# Shaping a minibinder for a DUF4404 protein

The target is a DUF4404 domain-containing protein from Oceanospirillaceae.

Target sequence: MPETAIKEQLQALHQALGEHPELDNETKQLMQQVAQDIENMEQGDASDIAAGLKEQVIHFDNDHPTLAAVVRQIIDTLGRIGV

Starting minibinder: SPRARALEEHLSAMESALEEIKATDSLEEKKRLTRKILANMLRIEATIDSGTSPAFLERYNRAFDEALDLFDEFEEEVEAEAAAANN

Predicted starting complex, target first:
Amino acid sequence: MPETAIKEQLQALHQALGEHPELDNETKQLMQQVAQDIENMEQGDASDIAAGLKEQVIHFDNDHPTLAAVVRQIIDTLGRIGV
Amino acid sequence: SPRARALEEHLSAMESALEEIKATDSLEEKKRLTRKILANMLRIEATIDSGTSPAFLERYNRAFDEALDLFDEFEEEVEAEAAAANN
């Protein structure tokens, strides 16, 4: 029933990134694309955009499964609360 | 450097959004500002490297902590509105 709070998800993201000081350029570019898509979200279609973002995050799973899990949780939360 | 300039732009945008969200009562504006804050946090995390100055990192850590507090308050506000709408 209780969902993980955005606060906890962001703390986990920050910690996961600190454990990977040598993040490869492809992963960095993907994170920047995810950030751009989040900022460009339009009201009314948040869940469709969230599904597309989760598809992009699949590319994290091969190299950074912990990071991918945290980013996916953040995206799920944004879709549920309509951000 | 181009990296340092990009970091400054992202953090400045984040800090401005954090100030703006404190001044707004509109839930829709808070949603927009929350997306802006989160997006710039992701951009900063993707850009930081071993050459990033300690002064920048200290500034970012303060903004990060402030954002966590605001996100916690924001999530509670959204949940309360959703509960009221279901009545």

Every structure and every effect on binding described here comes from computation, with nothing measured in an experiment.

## Around the target's Lys7 and His14

What happens when the binder takes E45L and D72E together? Its Glu45 hydrogen-bonds to target His14 and rests against Leu17, while its Asp72 touches target Lys7.

The modelled interface improves, and the pair becomes the running best. Leu45 nestles among target Leu13, His14 and Leu17, and binder Tyr60 now supplies a hydrogen bond to the histidine. Glu72 forms a salt bridge with target Lys7. Leucine probably suits the largely nonpolar patch, and the longer acid may reach the lysine more easily, but this round cannot separate their effects.

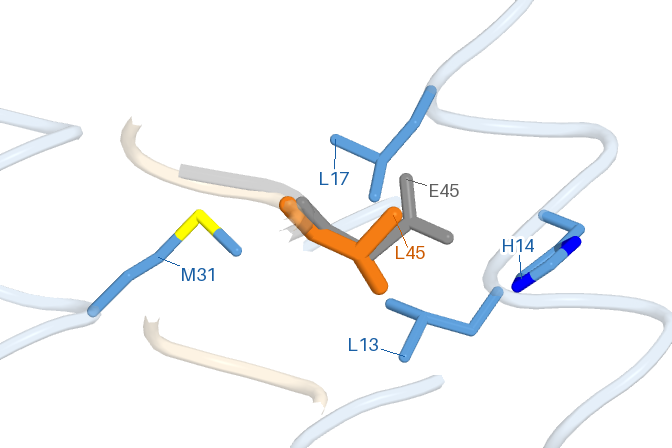
E45L beside target Leu13, His14, Leu17 and Met31, with the old side chain in gray, the new one in orange and target residues in blue. Dashes in these pictures mark polar contacts in a single prediction; the text goes by what most predictions agree on, which may be fewer bonds.

## Beside the target's Ile81

Do V78I and A82L change anything? On the binder's third helix, Val78 touches target Ile81, and Ala82 has no lasting partner.

Predicted affinity is about the same, so the running best stays. Ile78 meets the same isoleucine, Leu82 finds no steady contact, and binder Phe74 loses target Ile81 and Val83. The extra carbons seem to add little useful packing.

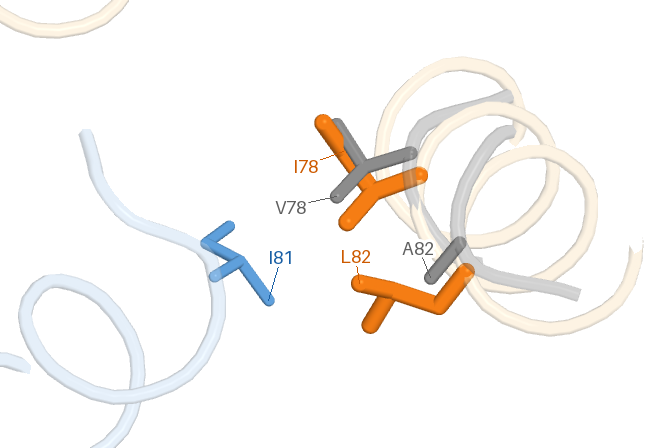
V78I and A82L with target Ile81.

## The His14 patch and the charged contacts

How about I21M with L45F? Binder Ile21 makes no regular contact with the target, while Leu45 sits against target Leu13, His14 and Leu17.

The modelled interface holds level, and neither substitution is kept. Phe45 touches the same three residues, suggesting room for a ring. Binder Tyr60 loses its hydrogen bond, and the salt bridges to target Arg80 disappear, perhaps offset by new packing elsewhere.

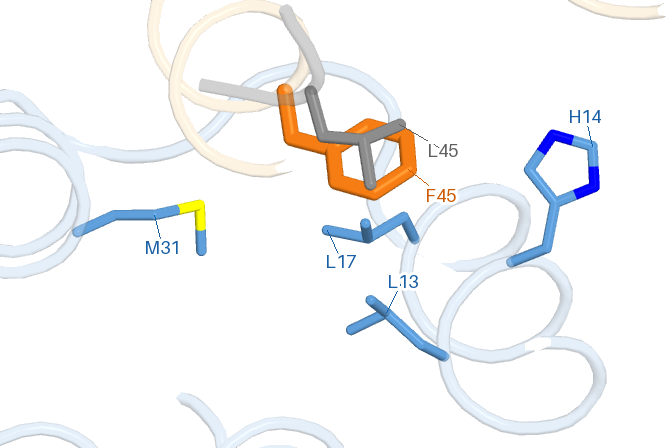
L45F among target Leu13, His14, Leu17 and Met31.

What do Y60I and E75Y do? Binder Tyr60 packs against and hydrogen-bonds to target His14. Binder Glu75 touches target Ile6, hydrogen-bonds to its backbone and pairs with target Arg80.

By the model, this design is less likely to bind, and it is set aside. Ile60 loses hold of the target, and Tyr75 lies against target Arg80 and Ile81 without either polar interaction. Losing Tyr60's hydrogen bond is tolerated in the previous round, so Glu75 may be the costlier loss.

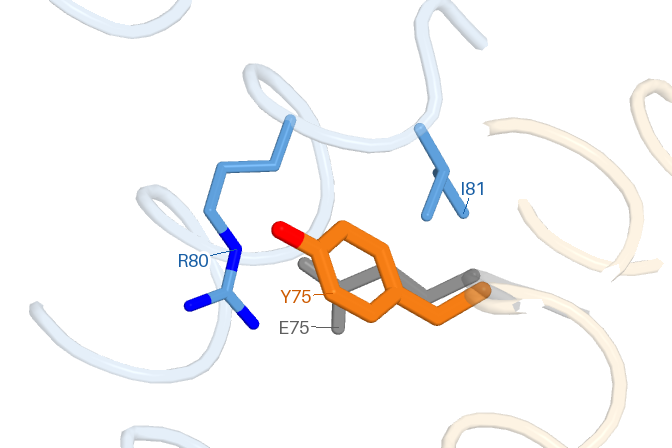
E75Y near target Arg80 and Ile81, with the old binder laid onto the new pose.

And if L45F comes with E72D? In the running best, Leu45 covers target Leu13, His14 and Leu17, and Glu72 pairs with target Lys7.

Predicted affinity is lower, so both are dropped. Asp72 only grazes the lysine, and both Phe45 and binder Tyr60 lose target His14. Since Phe45 is tolerated alongside I21M, the shorter acid is the likelier cause.

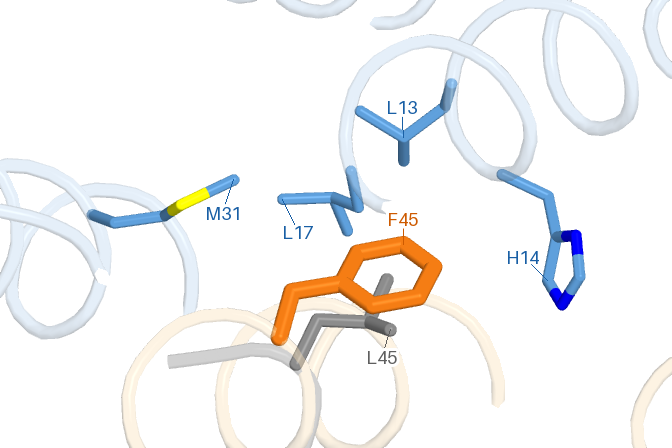
L45F with target Leu13, His14, Leu17 and Met31.

## The middle of the binder's second helix

What comes of H10Y, E20Q and M41I? Binder His10 and Glu20, on the first helix, have no steady target partners, and Met41 just brushes target Leu10.

The design is more likely to bind, by the model, and all three substitutions join the running best. None of the new side chains touches the target consistently, and the contacts do not explain the gain.

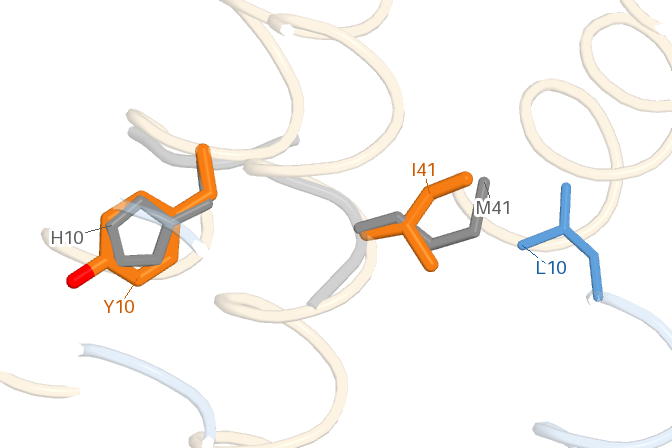
M41I and H10Y, shown with target Leu10.

How does the binder respond to T34Y, L38F and A46E? Its Thr34 touches target Val83, its Leu38 meets target Leu10 and Leu78, and its Ala46 sits against target Lys28 and Met31.

The modelled interface deteriorates sharply, and the running best stands. Tyr34 loses the valine, Phe38 meets target Ile74 and Leu78, and Glu46 touches target Met31 and hydrogen-bonds to Gln32. Binder Glu75 also loses its backbone hydrogen bond. Three larger side chains may keep the helices from seating properly.

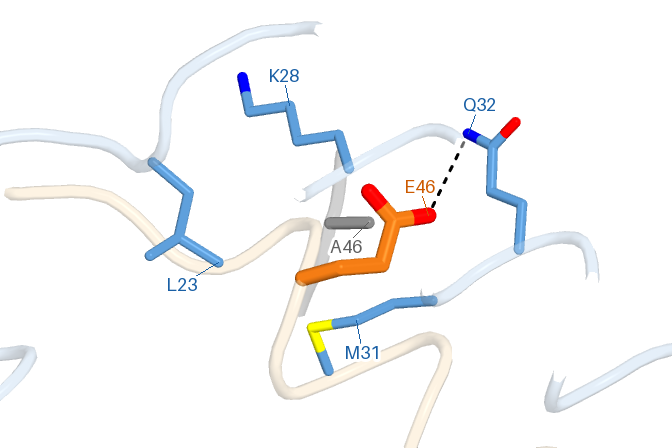
A46E beside target Leu23, Lys28, Met31 and Gln32.

What about L38M and A39W? Binder Leu38 contacts target Leu10 and Leu78, and its neighbour Ala39 faces target Ala35.

Predicted affinity falls, and the pair is discarded. Met38 reaches target Ile74, Thr77 and Leu78 but leaves Leu10, while Trp39 spreads over target Ala35, Ile38 and Glu39. Touching more residues need not mean fitting better: tryptophan may be too bulky where two alanines meet.

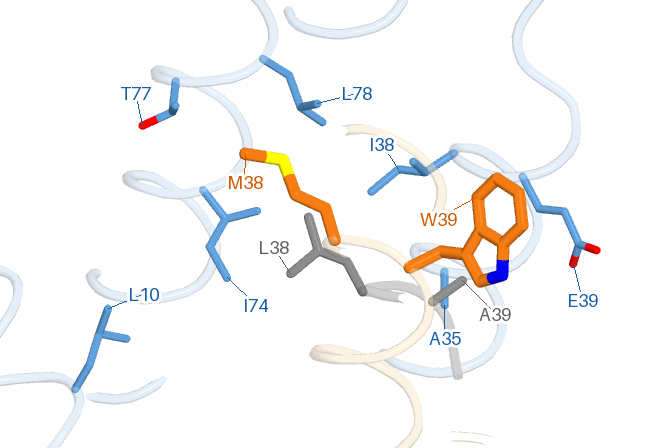
L38M and A39W with target Leu10, Ala35, Ile38, Glu39, Ile74, Thr77 and Leu78.

## Near the target's Ile6, Met31 and Val83

Does E9S with F71L make a difference? Binder Glu9 has no steady target contact, while Phe71 leans on target Ile6 and Leu10.

The modelled interface improves, and both substitutions carry forward. Ser9 stays out of contact, Leu71 only skims the ring's former partners, and binder Leu38 now reaches target Ile6. The smaller residue may let its neighbours settle, though Ser9 could also contribute.

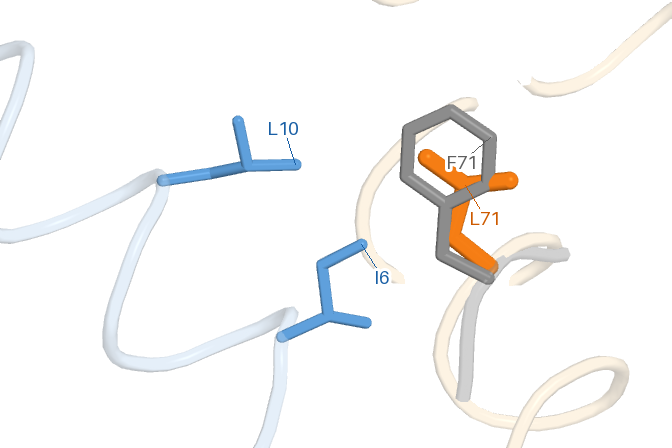
F71L next to target Ile6 and Leu10.

What follows from R3N and A46S? Binder Arg3 lies near target Lys28, another positive charge, and binder Ala46 touches that lysine and target Met31.

By the model, binding is about as likely as before, so neither is adopted. The like-charge pairing disappears, and Ser46 keeps alanine's contacts while hydrogen-bonding to target Gln32. Such a bond may merely replace one with water.

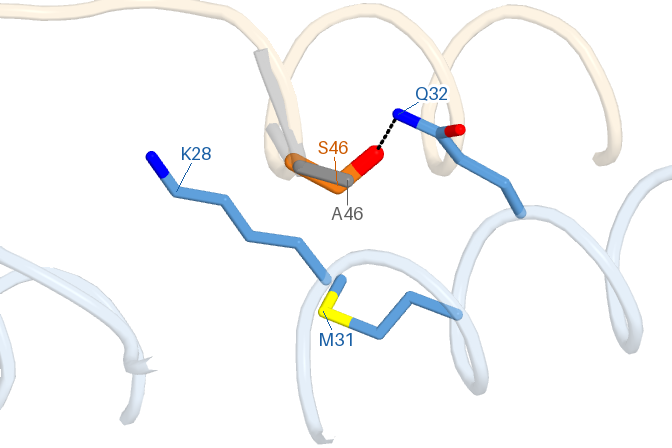
A46S with target Lys28, Met31 and Gln32.

Where do F74A and A82L lead? Binder Phe74 rests on target Val83, and Ala82 has no regular partner.

Predicted affinity is higher, making this the running best. Ala74 loses the contact and Leu82 lightly brushes target Arg80 and Ile81. Elsewhere, binder Ile41, Leu42 and Leu71 gain target Leu10, Leu13 and Ile6 respectively, while some packing at target Gly82 and Val83 goes. A82L brings no gain alongside V78I, so removing the ring may be what lets the packing shift.

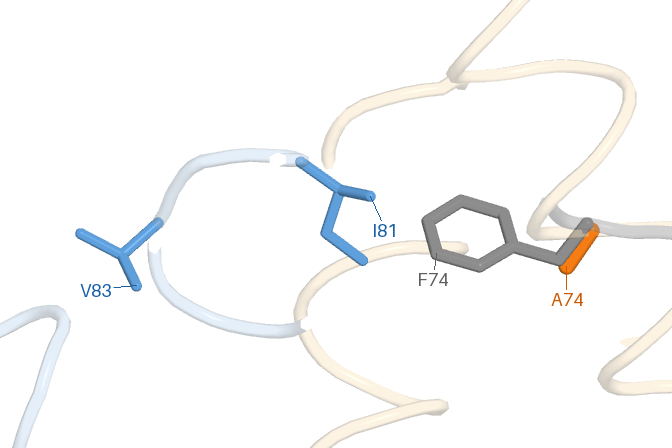
F74A near target Ile81 and Val83.

What is the effect of A46F with F64V? Binder Ala46 lies against target Lys28 and Met31, and binder Phe64 covers target Leu10 and His14.

The model finds this design far less likely to bind, and it is dropped. The binder shifts position, with Phe46 among target Leu23, Met31, Leu67 and Val71, while Val64 scarcely reaches target Leu10. The new ring may act as a wedge just as the old ring's support is removed.

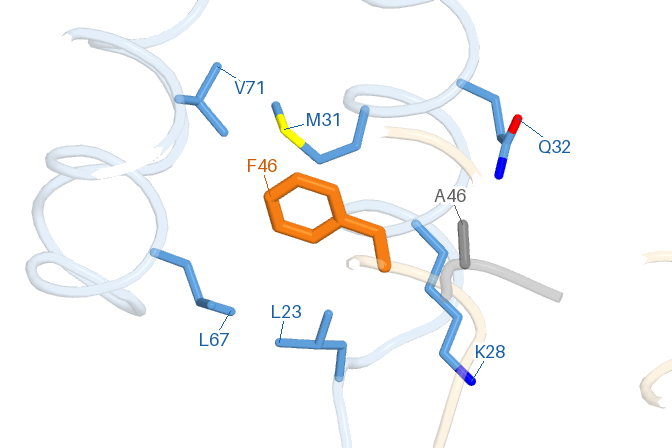
A46F among target Leu23, Lys28, Met31, Gln32, Leu67 and Val71.

## Along the second helix and its neighbours

How do L45W and A46S fare? Binder Leu45 touches target Leu13, His14 and Leu17, and binder Ala46 touches target Lys28 and Met31.

Predicted affinity hardly moves, leaving the running best in place. Trp45 hydrogen-bonds to target His14 and keeps Leu17 but loses Leu13. Ser46 bonds to target Gln32 but loses Met31. The polar gains may simply balance the lost packing.

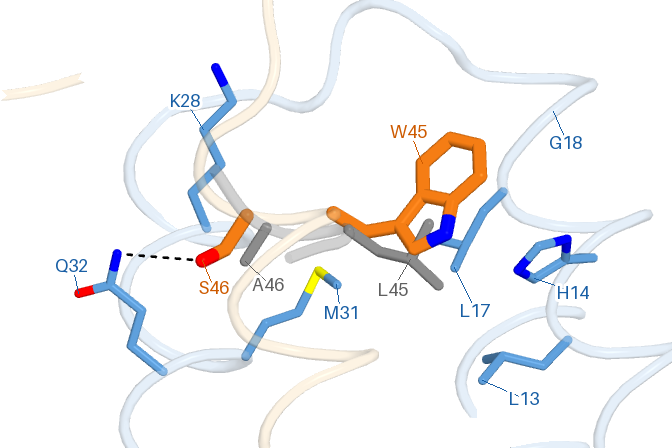
L45W and A46S with target Leu13, His14, Leu17, Lys28, Met31 and Gln32.

What if the substitutions are I41K and E75L? Binder Ile41 contacts target Leu10, while binder Glu75 touches target Ala5 and Ile6 and hydrogen-bonds to the latter's backbone.

The modelled interface deteriorates badly, and neither is kept. Lys41 lies against target Leu10 and Leu13, probably a costly place for a charge. Leu75 touches target Ile6 and Ile81, but its side chain cannot hydrogen-bond. Either change could account for the drop.

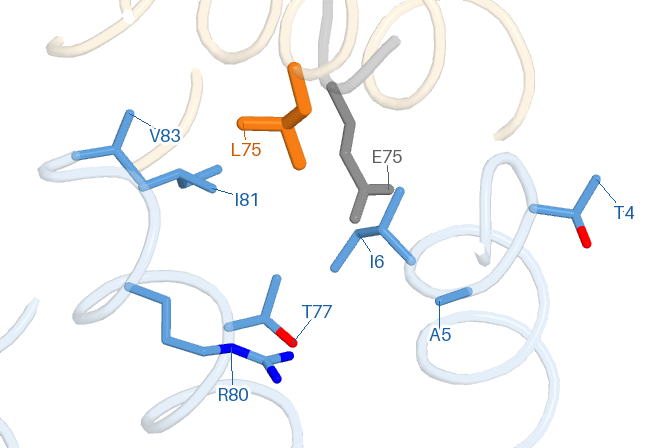
E75L beside target Ala5, Ile6, Arg80 and Ile81.

What do K36H and A39L bring? Binder Lys36 grazes target Glu39, and binder Ala39 sits against target Ala35 and Glu39.

This design is much less likely to bind, by the model, and is set aside. The binder cannot be placed reliably, so there are no new contacts to interpret. Crowding at binder position 39 would fit the earlier A39W round, but remains a guess.

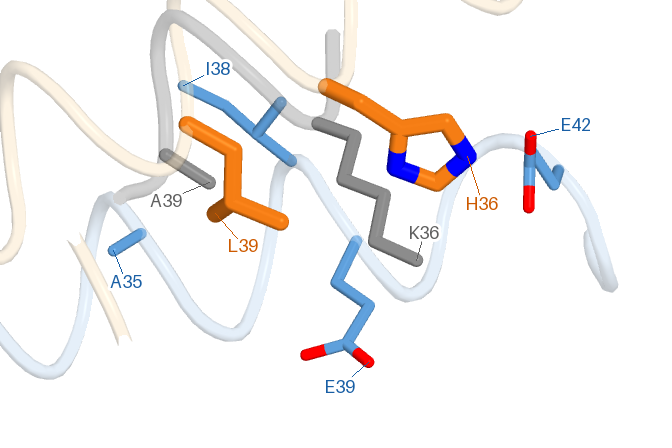
A39L and K36H with target Ala35, Ile38, Glu39 and Glu42.

How does I41F work out with I48M? Binder Ile41 touches target Leu10, and binder Ile48, in a loop, has no steady partner.

Predicted affinity is far lower, and the running best is unchanged. Phe41 spans target Leu10, Leu13 and His14, and Met48 brushes target Pro21. Binder Leu42 loses target Leu13, and binder Glu79 loses its salt bridge to target Arg80. The ring may displace packing that already fits.

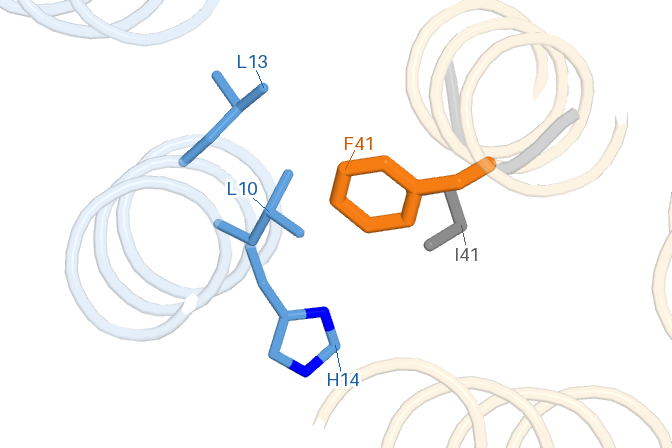
I41F against target Leu10, Leu13 and His14.

## The interface as a whole

The best design overall carries E9S, H10Y, E20Q, M41I, E45L, F71L, D72E, F74A and A82L. Its predicted affinity is far higher than the starting design's, and its interface is modelled with confidence.

Final sequence: SPRARALESYLSAMESALEQIKATDSLEEKKRLTRKILANILRILATIDSGTSPAFLERYNRAFDEALDLLEEAEEEVEAELAAANN

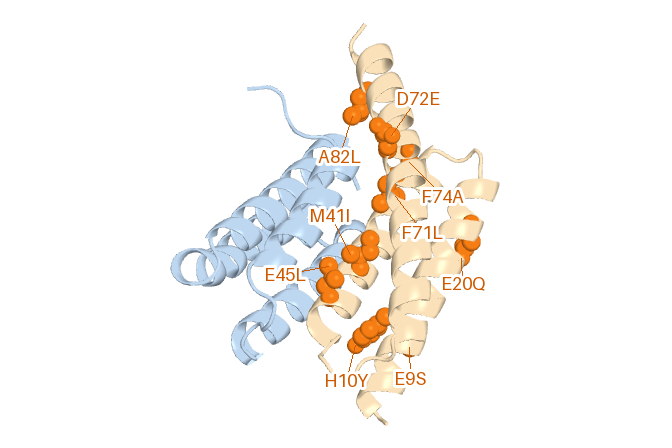
The whole final complex, with the target in pale blue, the binder in pale orange and side chains that differ from the start as orange spheres.

The predictions favor a nonpolar core in which binder Leu38, Ile41, Leu42, Leu45, Phe64, Leu68 and Leu71 cover the target face around Ile6, Leu10, Leu13 and Leu17. Binder position 45 can accept a ring without evident benefit, while the favored designs have smaller residues than phenylalanine at 71 and 74.

Around that core, they favor polar side chains that reach their partners: binder Glu72 to target Lys7, Glu75 to the backbone of target Ile6, and Tyr60 to target His14. Binder Arg35 and Arg43 also pair with target Glu42 and Glu39, though no round tests them.

They also favor small residues at binder positions 39 and 46, with alanine at both and serine tolerated at 46. The changes to avoid appear to be bulk at those sites, lysine or phenylalanine at 41, and replacement of Leu38, Phe64 or Glu75. Because every round combines substitutions, each of these preferences is an inference.